Nanobody design against a bacterial DUF2294 domain-containing protein

The target is a bacterial DUF2294 domain-containing protein, possibly one domain of it: MENSSHFEEEKKTIAHFAGIFLKQEFGFPPKSLKVLMDHDLVVIRVDNFLSPAEIEMGKEKRDTSLIHEMYSNLFNKVKSSLVDRINQITSKKTISSEISINIETRVLIMTFFLFTNLIEKE

The starting binder is a nanobody, numbered sequentially along its chain: QVQLQESGGGLVQAGESLRLSCAASGGAIRDYAMGWFRQAPGKEREFVASIIGSRGDTYAMDFVKGRFTISRDNSKNTLYLQMNSLKPEDTAVYYCAAEDISDDVYTFGFADYWGQGTQVTVSS

In silico complex, binder last:
């Protein structure tokens, strides 16, 4: 591998599986997804995941809460499926993960915190 | 430009096996996310299985998990799909696909290159 880093291939592989799992859960793919990585962190950003009908529904506060709950459930499934793949791809253990959903900006972020031995050293 | 040609389809009875092959030219399959899709009459093309990366990480959809195995031979530049315990609902045209994945933008649900497809028909 010429000037490739270990993270570059890992990012591509994570993005590939994230796209598959998102397609499975939504039936309609999001506009784009991007993966950022460091030694102890994986961040997956998903843009424009709402349908036109859901964007229109999100203009009312009550409907925004329903949309948020629905997507929280769907993305938690995707997040769970990704933990095992991320652990395999990085050869590390995910110690925690979280999601952040913003309906107005149509951005979702999944964050995976990975265990490193640096915490154990002095 | 990579070009893909599927082979190995045919008519089989339920419970039988087939192995599909996808010969690639004009590019090395190790440089792509390689996958199999299928399309039954009147339905949208659906993802079946993929293999990616130098380690050959694989994934298969739940509806084929345990029955279908994706693999590749980089020296022969060929992708395979071993299909065991075939069912009538597996009847479809099977497509080989290649996708170039960027870490900045992923064009979700599209493959960049497609084969012509090979028909698999499973009778009951």

All structures and binding effects described here are computed predictions, and none has been measured.

Q: The first step is Ser50 to Ile in the binder's CDR2, where the serine rests against the target's His16 and hydrogen bonds to it. True or false: this variant is predicted to outperform the starting design.

A: False, it is predicted to underperform, so the starting design remains the template, the best design so far. The variant has no reliable placement on the target. Isoleucine lacks the hydroxyl and is bulkier, so it probably gives up the hydrogen bond and crowds the histidine.

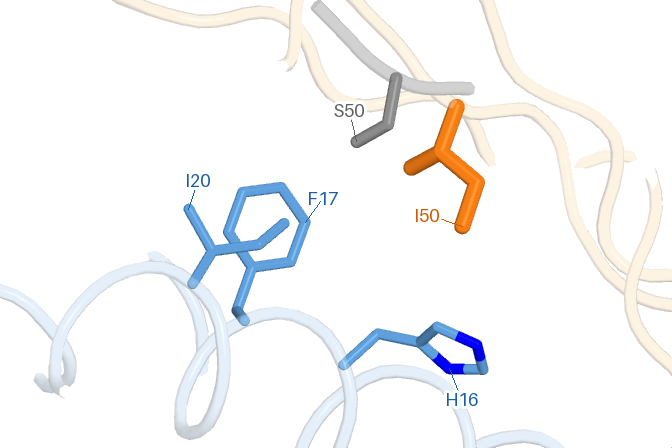
Ser50 to Ile, with the old side chain in gray, the new one in orange, and target residues His16, Phe17 and Ile20 in blue. Here and below, any dashes link polar atoms that lie close in one sampled model; the discussion ignores those that don't recur across predictions.

Q: The binder's Gly53, also in CDR2, only grazes the target's Glu9. Would Gly53 to Lys hurt the predicted grip?

A: Yes, modelled binding weakens greatly, and the template stays. No dependable bound structure emerges. A positive charge near a glutamate looks attractive, but glycine fits spaces and backbone shapes that other residues cannot, which may matter more here.

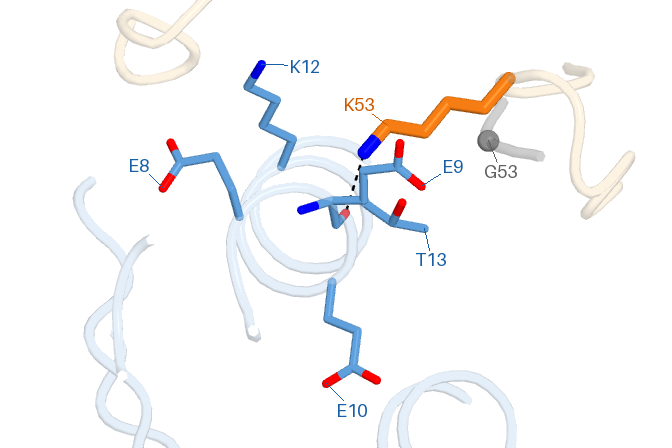
Gly53 to Lys, with target residues Glu8, Glu9, Glu10, Lys12 and Thr13.

Q: In CDR3, the binder's Asp104 brushes the target's Leu33 and Lys34. Does Asp104 to Lys reduce predicted affinity?

A: No, computed affinity seems steady, and the template is unchanged. The lysine makes no lasting contact with the target. Tolerance of a charge reversal suggests that this side chain contributes little.

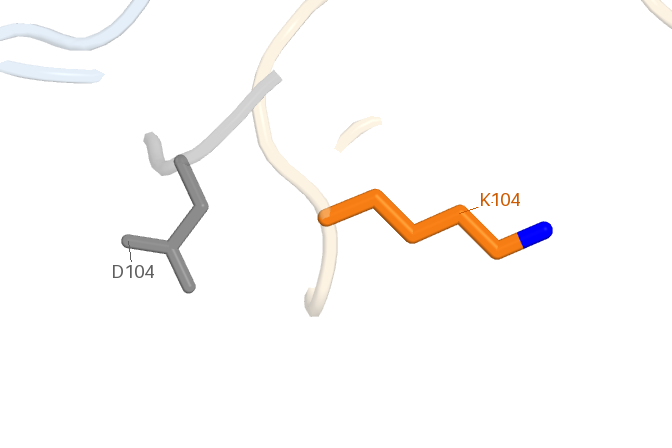
Asp104 to Lys, with the old binder laid onto the new pose and no target residue near enough to draw.

Q: The binder's Arg30, in CDR1, has no stable contact with the target. Should we expect Arg30 to Ser to bind worse than the template?

A: No, it is predicted to bind about the same, and it is not adopted. Serine does not engage the target either. Elsewhere, the binder's Tyr106 stops packing against the target's Leu33, at no evident cost.

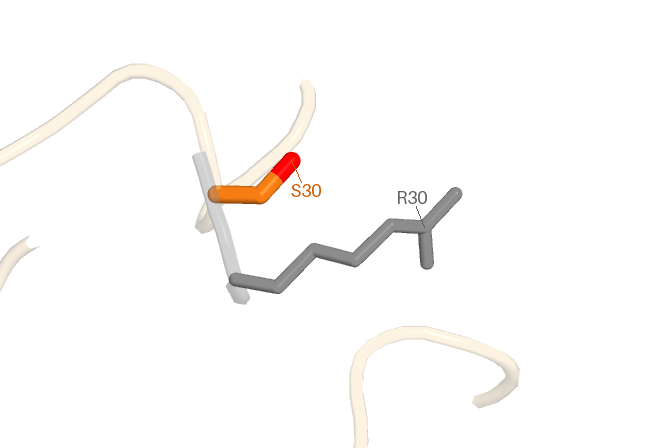
Arg30 to Ser, with no target residue within drawing range.

Q: This step is Ser50 to Tyr, replacing the binder serine that touches and hydrogen bonds to the target's His16. True or false: the variant should beat the template in predicted binding.

A: False, it is predicted to fall short and is set aside. Its position on the target is uncertain. Tyrosine retains a hydroxyl, but carries it at the end of a large ring, probably too far out to stand in for serine's.

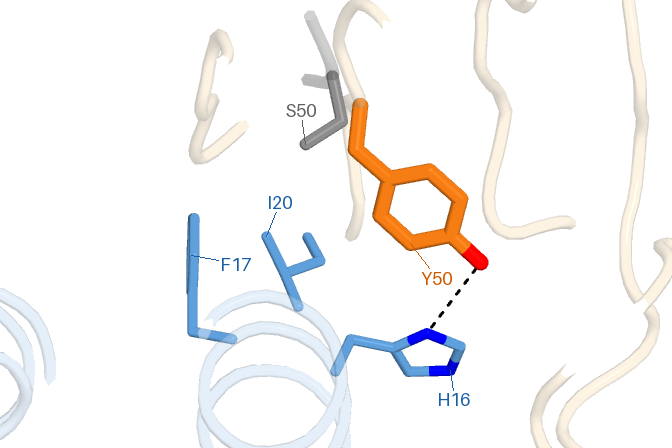
Ser50 to Tyr, with target residues His16, Phe17 and Ile20.

Q: The binder's Asp57, in CDR2, lies against the target's Phe17. Would Asp57 to His loosen the modelled grip?

A: No, predicted binding improves, and this variant becomes the template. His57 keeps the Phe17 contact and also reaches the target's Thr13 and Ile89. A mostly neutral ring likely suits this largely nonpolar helical surface better than a carboxylate, which is costly to remove from water.

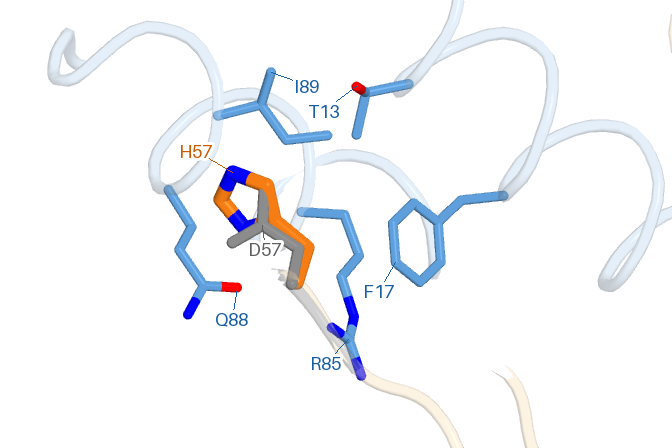
Asp57 to His, with target residues Thr13, Phe17, Arg85, Gln88 and Ile89.

Q: The binder's Gly53 now lightly touches the target's Glu9 and Thr13. Does Gly53 to Phe lower computed affinity?

A: Yes, predicted affinity drops sharply, and the template stands. The variant cannot be placed with confidence. Phenylalanine is uncharged yet fares like lysine, which points to bulk or backbone shape as the likely problem.

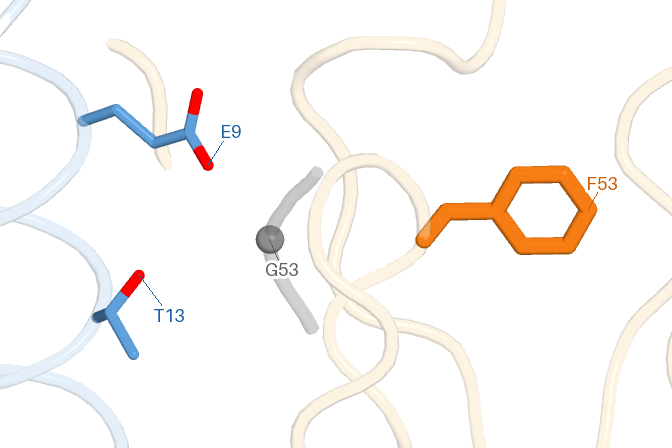
Gly53 to Phe, laid onto the earlier design's pose, with target residues Glu9 and Thr13.

Q: The binder's Glu99, in CDR3, makes no persistent target contact. Is Glu99 to Arg expected to bind worse than the template?

A: No, it is predicted to bind far better, and Arg99 joins His57 in the template. The arginine hydrogen bonds to the target's His16, plausibly because its longer side chain spans a gap that glutamate cannot. Other contacts shift too. The binder's Phe108 gains packing against the target's Lys23 and Ser32, while its Tyr59 loses a hydrogen bond to target Gln24 and its Ile101 stops packing against target Lys12.

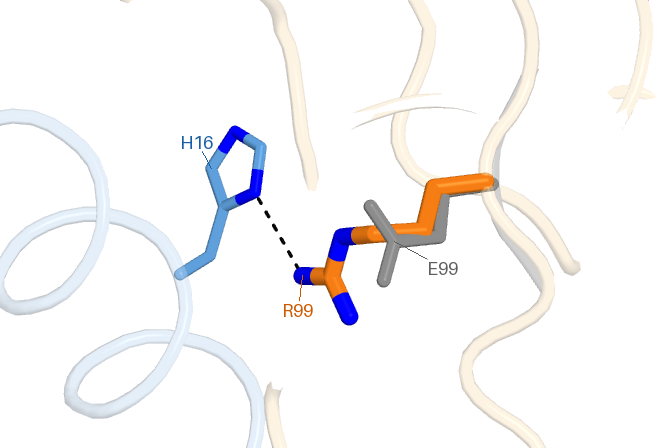
Glu99 to Arg, with target residue His16.

Q: Two binder replacements come together, His57 to Leu and Ile101 to Leu. His57 contacts the target's Thr13, Phe17 and Ile89, and the backbone of Ile101, in CDR3, hydrogen bonds to the target's Lys12. True or false: the pair is predicted to outperform the template.

A: True, modelled binding is better, and both replacements carry forward. Leu57 sits against the target's Phe17 and Gln88, Leu101 preserves the backbone bond, and the binder's Arg55 gains a hydrogen bond to the backbone of target Gln88. A nonpolar leucine beside Phe17 is a plausible benefit, but neither replacement can be credited alone.

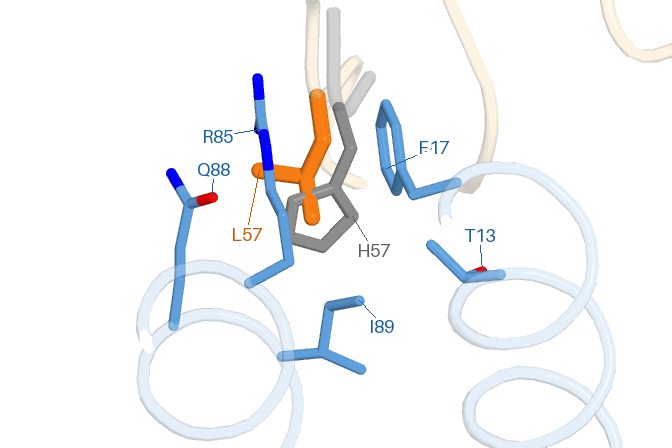
His57 to Leu, with target residues Thr13, Phe17, Arg85, Gln88 and Ile89.

Q: In this template, Ser50 still hydrogen bonds to the target's His16. Would Ser50 to Tyr hurt the predicted grip in these surroundings?

A: Yes, it greatly weakens computed binding and is discarded. No convincing bound arrangement appears. The binder's Arg99 offers His16 another partner, but apparently that does not make room for a large ring at position 50.

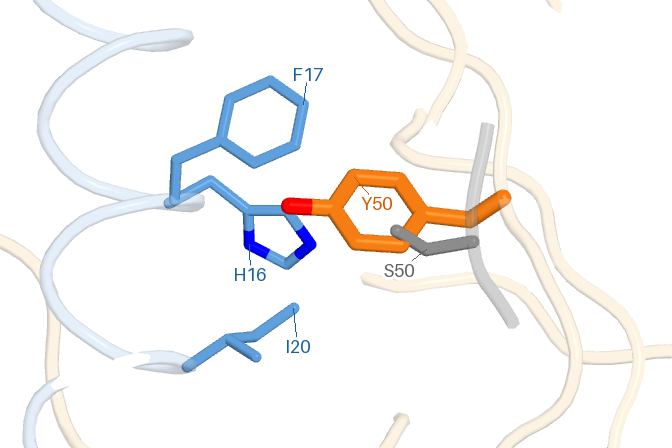
Ser50 to Tyr, beside the target's His16, Phe17 and Ile20.

Q: This step pairs Arg55 to Met with Tyr59 to Arg in the binder's CDR2. Arg55 hydrogen bonds to the target backbone at Gln88 and Ile89 and leans on Ile89, while Tyr59 covers the target's Phe17, Ile20 and Phe21. Does the pair reduce predicted affinity?

A: Yes, computed affinity falls steeply, so the template holds. The new contacts cannot be reliably assigned. Methionine cannot supply arginine's hydrogen bonds, and Arg59 would put a charge on a hydrophobic patch. Either or both could be responsible.

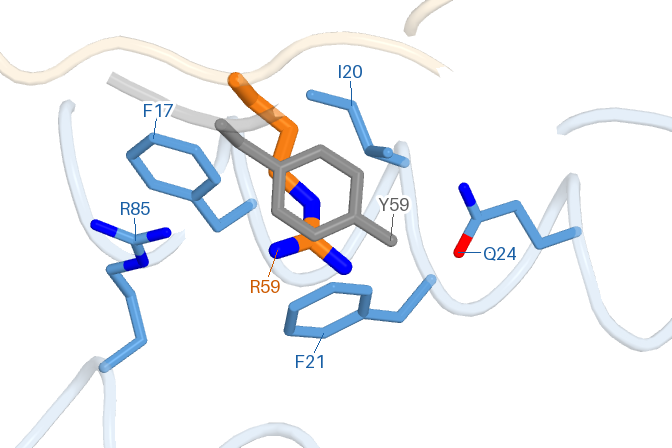
Tyr59 to Arg, with target residues Phe17, Ile20, Phe21, Gln24 and Arg85.

Q: The binder's Gly53 has just a glancing contact with the target's Glu9. Should a small replacement, Gly53 to Ser, be expected to bind worse than the template?

A: Yes, predicted binding is far worse, and glycine stays. Ser53 finds no stable contact, and its neighbours lose some of theirs: Ile52's packing with target Thr13, Ser54's backbone bond to target Glu9, and Arg55's bond to target Gln88. Together with the lysine and phenylalanine results, this suggests that the loop's shape depends on glycine.

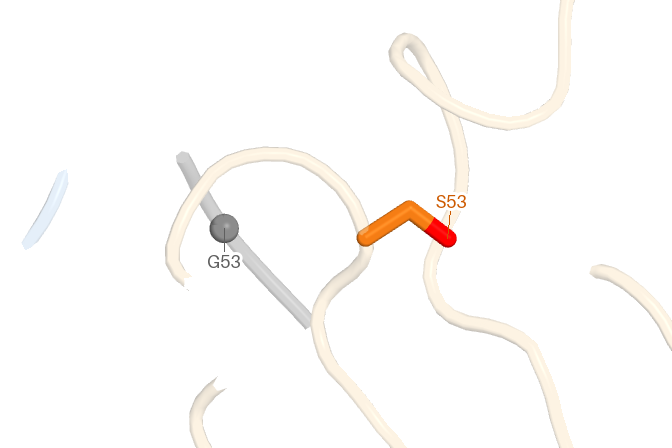
Gly53 to Ser, with the old binder laid onto the new pose and no target residue close enough to show.

Q: Consider Ile52 to Val in CDR2 together with Ser102 to Thr in CDR3. The binder's Ile52 nestles against the target's Thr13, His16 and Phe17, while Ser102 skims the target's Lys12. True or false: this variant is predicted to surpass the template.

A: False, it is predicted to bind far worse and is dropped. Val52 retains His16 and Phe17 but loses Thr13. Thr102 gains a backbone hydrogen bond to Lys12, and the binder's Leu101 now packs against that lysine. The shorter valine may leave a gap against the helix, though its effect cannot be separated from the threonine's.

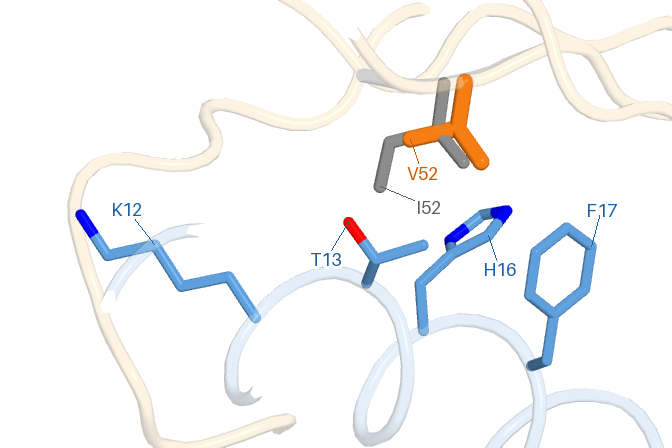
Ile52 to Val, with target residues Lys12, Thr13, His16 and Phe17.

Q: The binder's Phe108, in CDR3, contacts the target's Gly19, Leu22, Pro30, Ser32 and Leu33, where helix, loop and strand meet. Would Phe108 to Val weaken the modelled grip?

A: Yes, predicted binding is much weaker, and the template keeps phenylalanine. Val108 touches the same residues, adds the target's Lys23, Pro29 and Lys31, and forms a backbone-to-backbone hydrogen bond with Lys31. The binder's Leu57 trades target Phe17 for Ile89, its Tyr106 leaves target His16 and Gly19, and both Tyr106 and Leu101 meet target Lys12. The smaller residue may draw the loop inward and disturb packing elsewhere, so touching more residues need not mean a better fit.

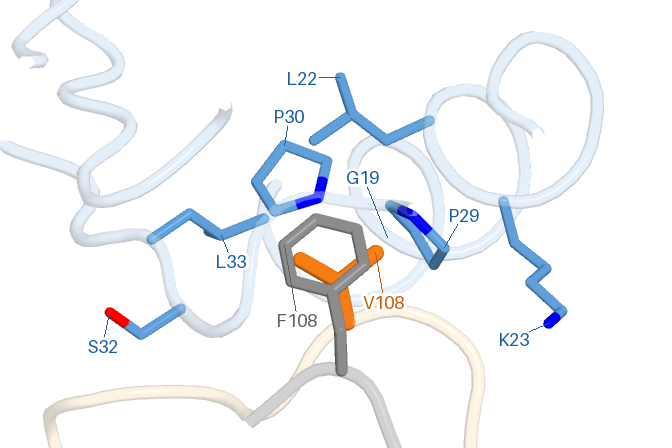
Phe108 to Val, with target residues Gly19, Leu22, Lys23, Pro29, Pro30, Ser32 and Leu33.

Q: Here the binder takes Ser50 to Asp and Tyr59 to Lys. Ser50 hydrogen bonds to the target's His16, and Tyr59 lies across its Phe17, Ile20 and Phe21. Does the combination lower predicted affinity?

A: Yes, modelled affinity decreases greatly, and neither replacement is kept. No trustworthy complex results. Both would put charges into closely packed sites, a likely penalty, but their separate shares are unknown.

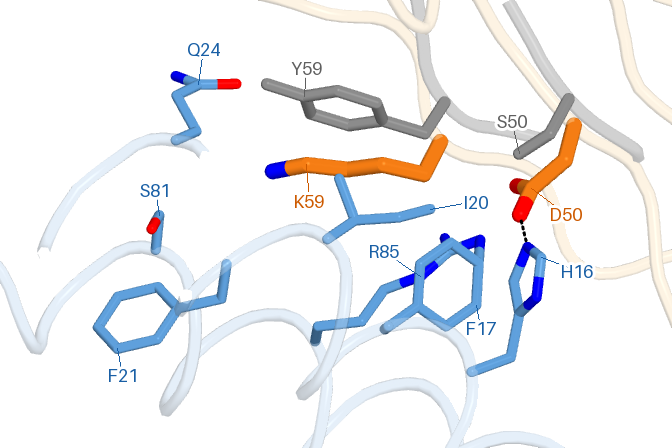
Tyr59 to Lys and Ser50 to Asp, with target residues including His16, Phe17, Ile20 and Phe21.

Q: Ser50 to Ile now comes up on the current template, replacing the serine bonded to the target's His16. Should we expect it to bind worse?

A: Yes, it is predicted to bind far worse, and the template is retained. Again the binder has no well-defined position. Every variant altering Ser50 fares poorly, consistent with a need for a small, neutral hydrogen-bonding side chain.

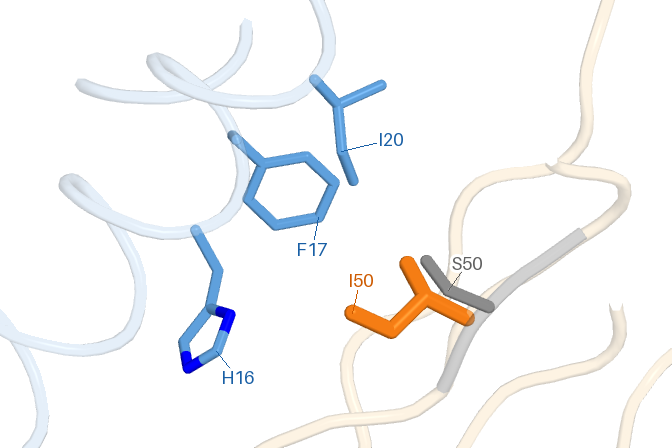
Ser50 to Ile, beside the target's His16, Phe17 and Ile20.

Q: The binder's Ser102, in CDR3, makes only marginal contact with the target's Lys12. True or false: Ser102 to Phe is predicted to outperform the template.

A: False, computed binding is far poorer, and serine stays. Phe102 also scarcely reaches Lys12. The binder's Leu101 gains packing with that lysine, while its Asp104 gains contact with target Lys34 and a backbone-to-backbone bond with target Val35. These contacts do not explain the loss.

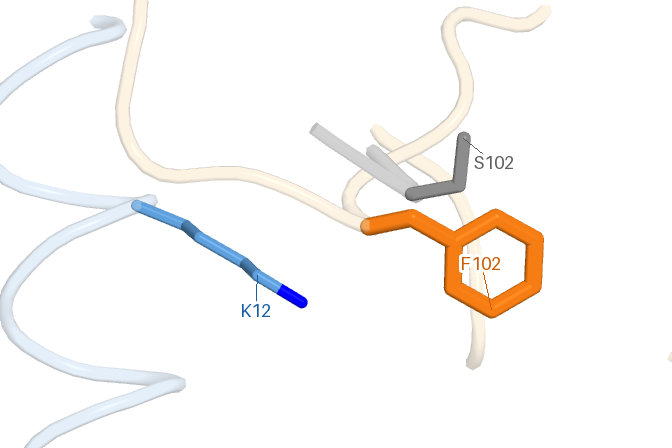
Ser102 to Phe, with target residue Lys12.

The best design overall carries Asp57 to Leu, Glu99 to Arg and Ile101 to Leu. It is predicted to bind far better than the starting nanobody, with a confidently modelled interface.

Its sequence is: QVQLQESGGGLVQAGESLRLSCAASGGAIRDYAMGWFRQAPGKEREFVASIIGSRGLTYAMDFVKGRFTISRDNSKNTLYLQMNSLKPEDTAVYYCAARDLSDDVYTFGFADYWGQGTQVTVSS

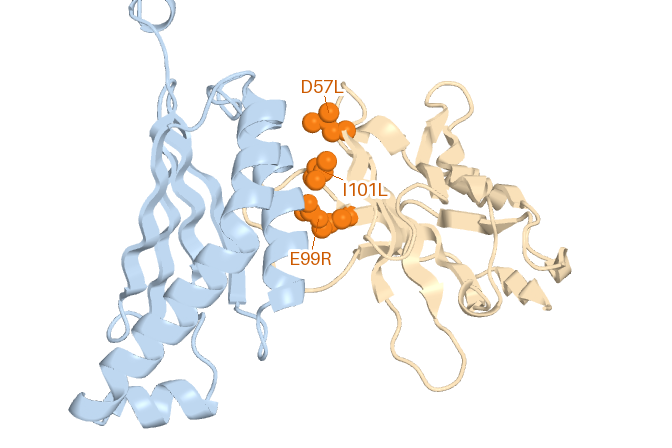
The whole final complex, with the target in pale blue, the binder in pale orange, and side chains that differ from the start as orange spheres.

What does this target want from a binder? The predictions favor surrounding its His16, with hydrogen bonds from the binder's small Ser50 and long Arg99, and packing from Ala33, Ile52 and Tyr106. They favor nonpolar or aromatic cover for the target's Phe17, Ile20 and Phe21, supplied by the binder's Phe47, Ile52, Leu57 and Tyr59. They also favor a large aromatic residue at binder position 108, beside the target's Gly19 and Leu22. Around this core, the modelled hydrogen bonds link binder Ser54 to target Glu9, Arg55 to the target backbone at Gln88 and Ile89, and the binder backbone at 58, 101 and 106 to target Arg85, Lys12 and Leu33, respectively.

In the binder, the predictions argue against replacing Gly53, enlarging Ser50, shrinking Phe108 or putting a bulky ring at 102. A positive charge at 59, loss of Arg55 and a shorter residue at 52 also look unfavorable, although each appears only alongside another replacement. Positions 30 and 104 tolerate the replacements tried, with no predicted gain.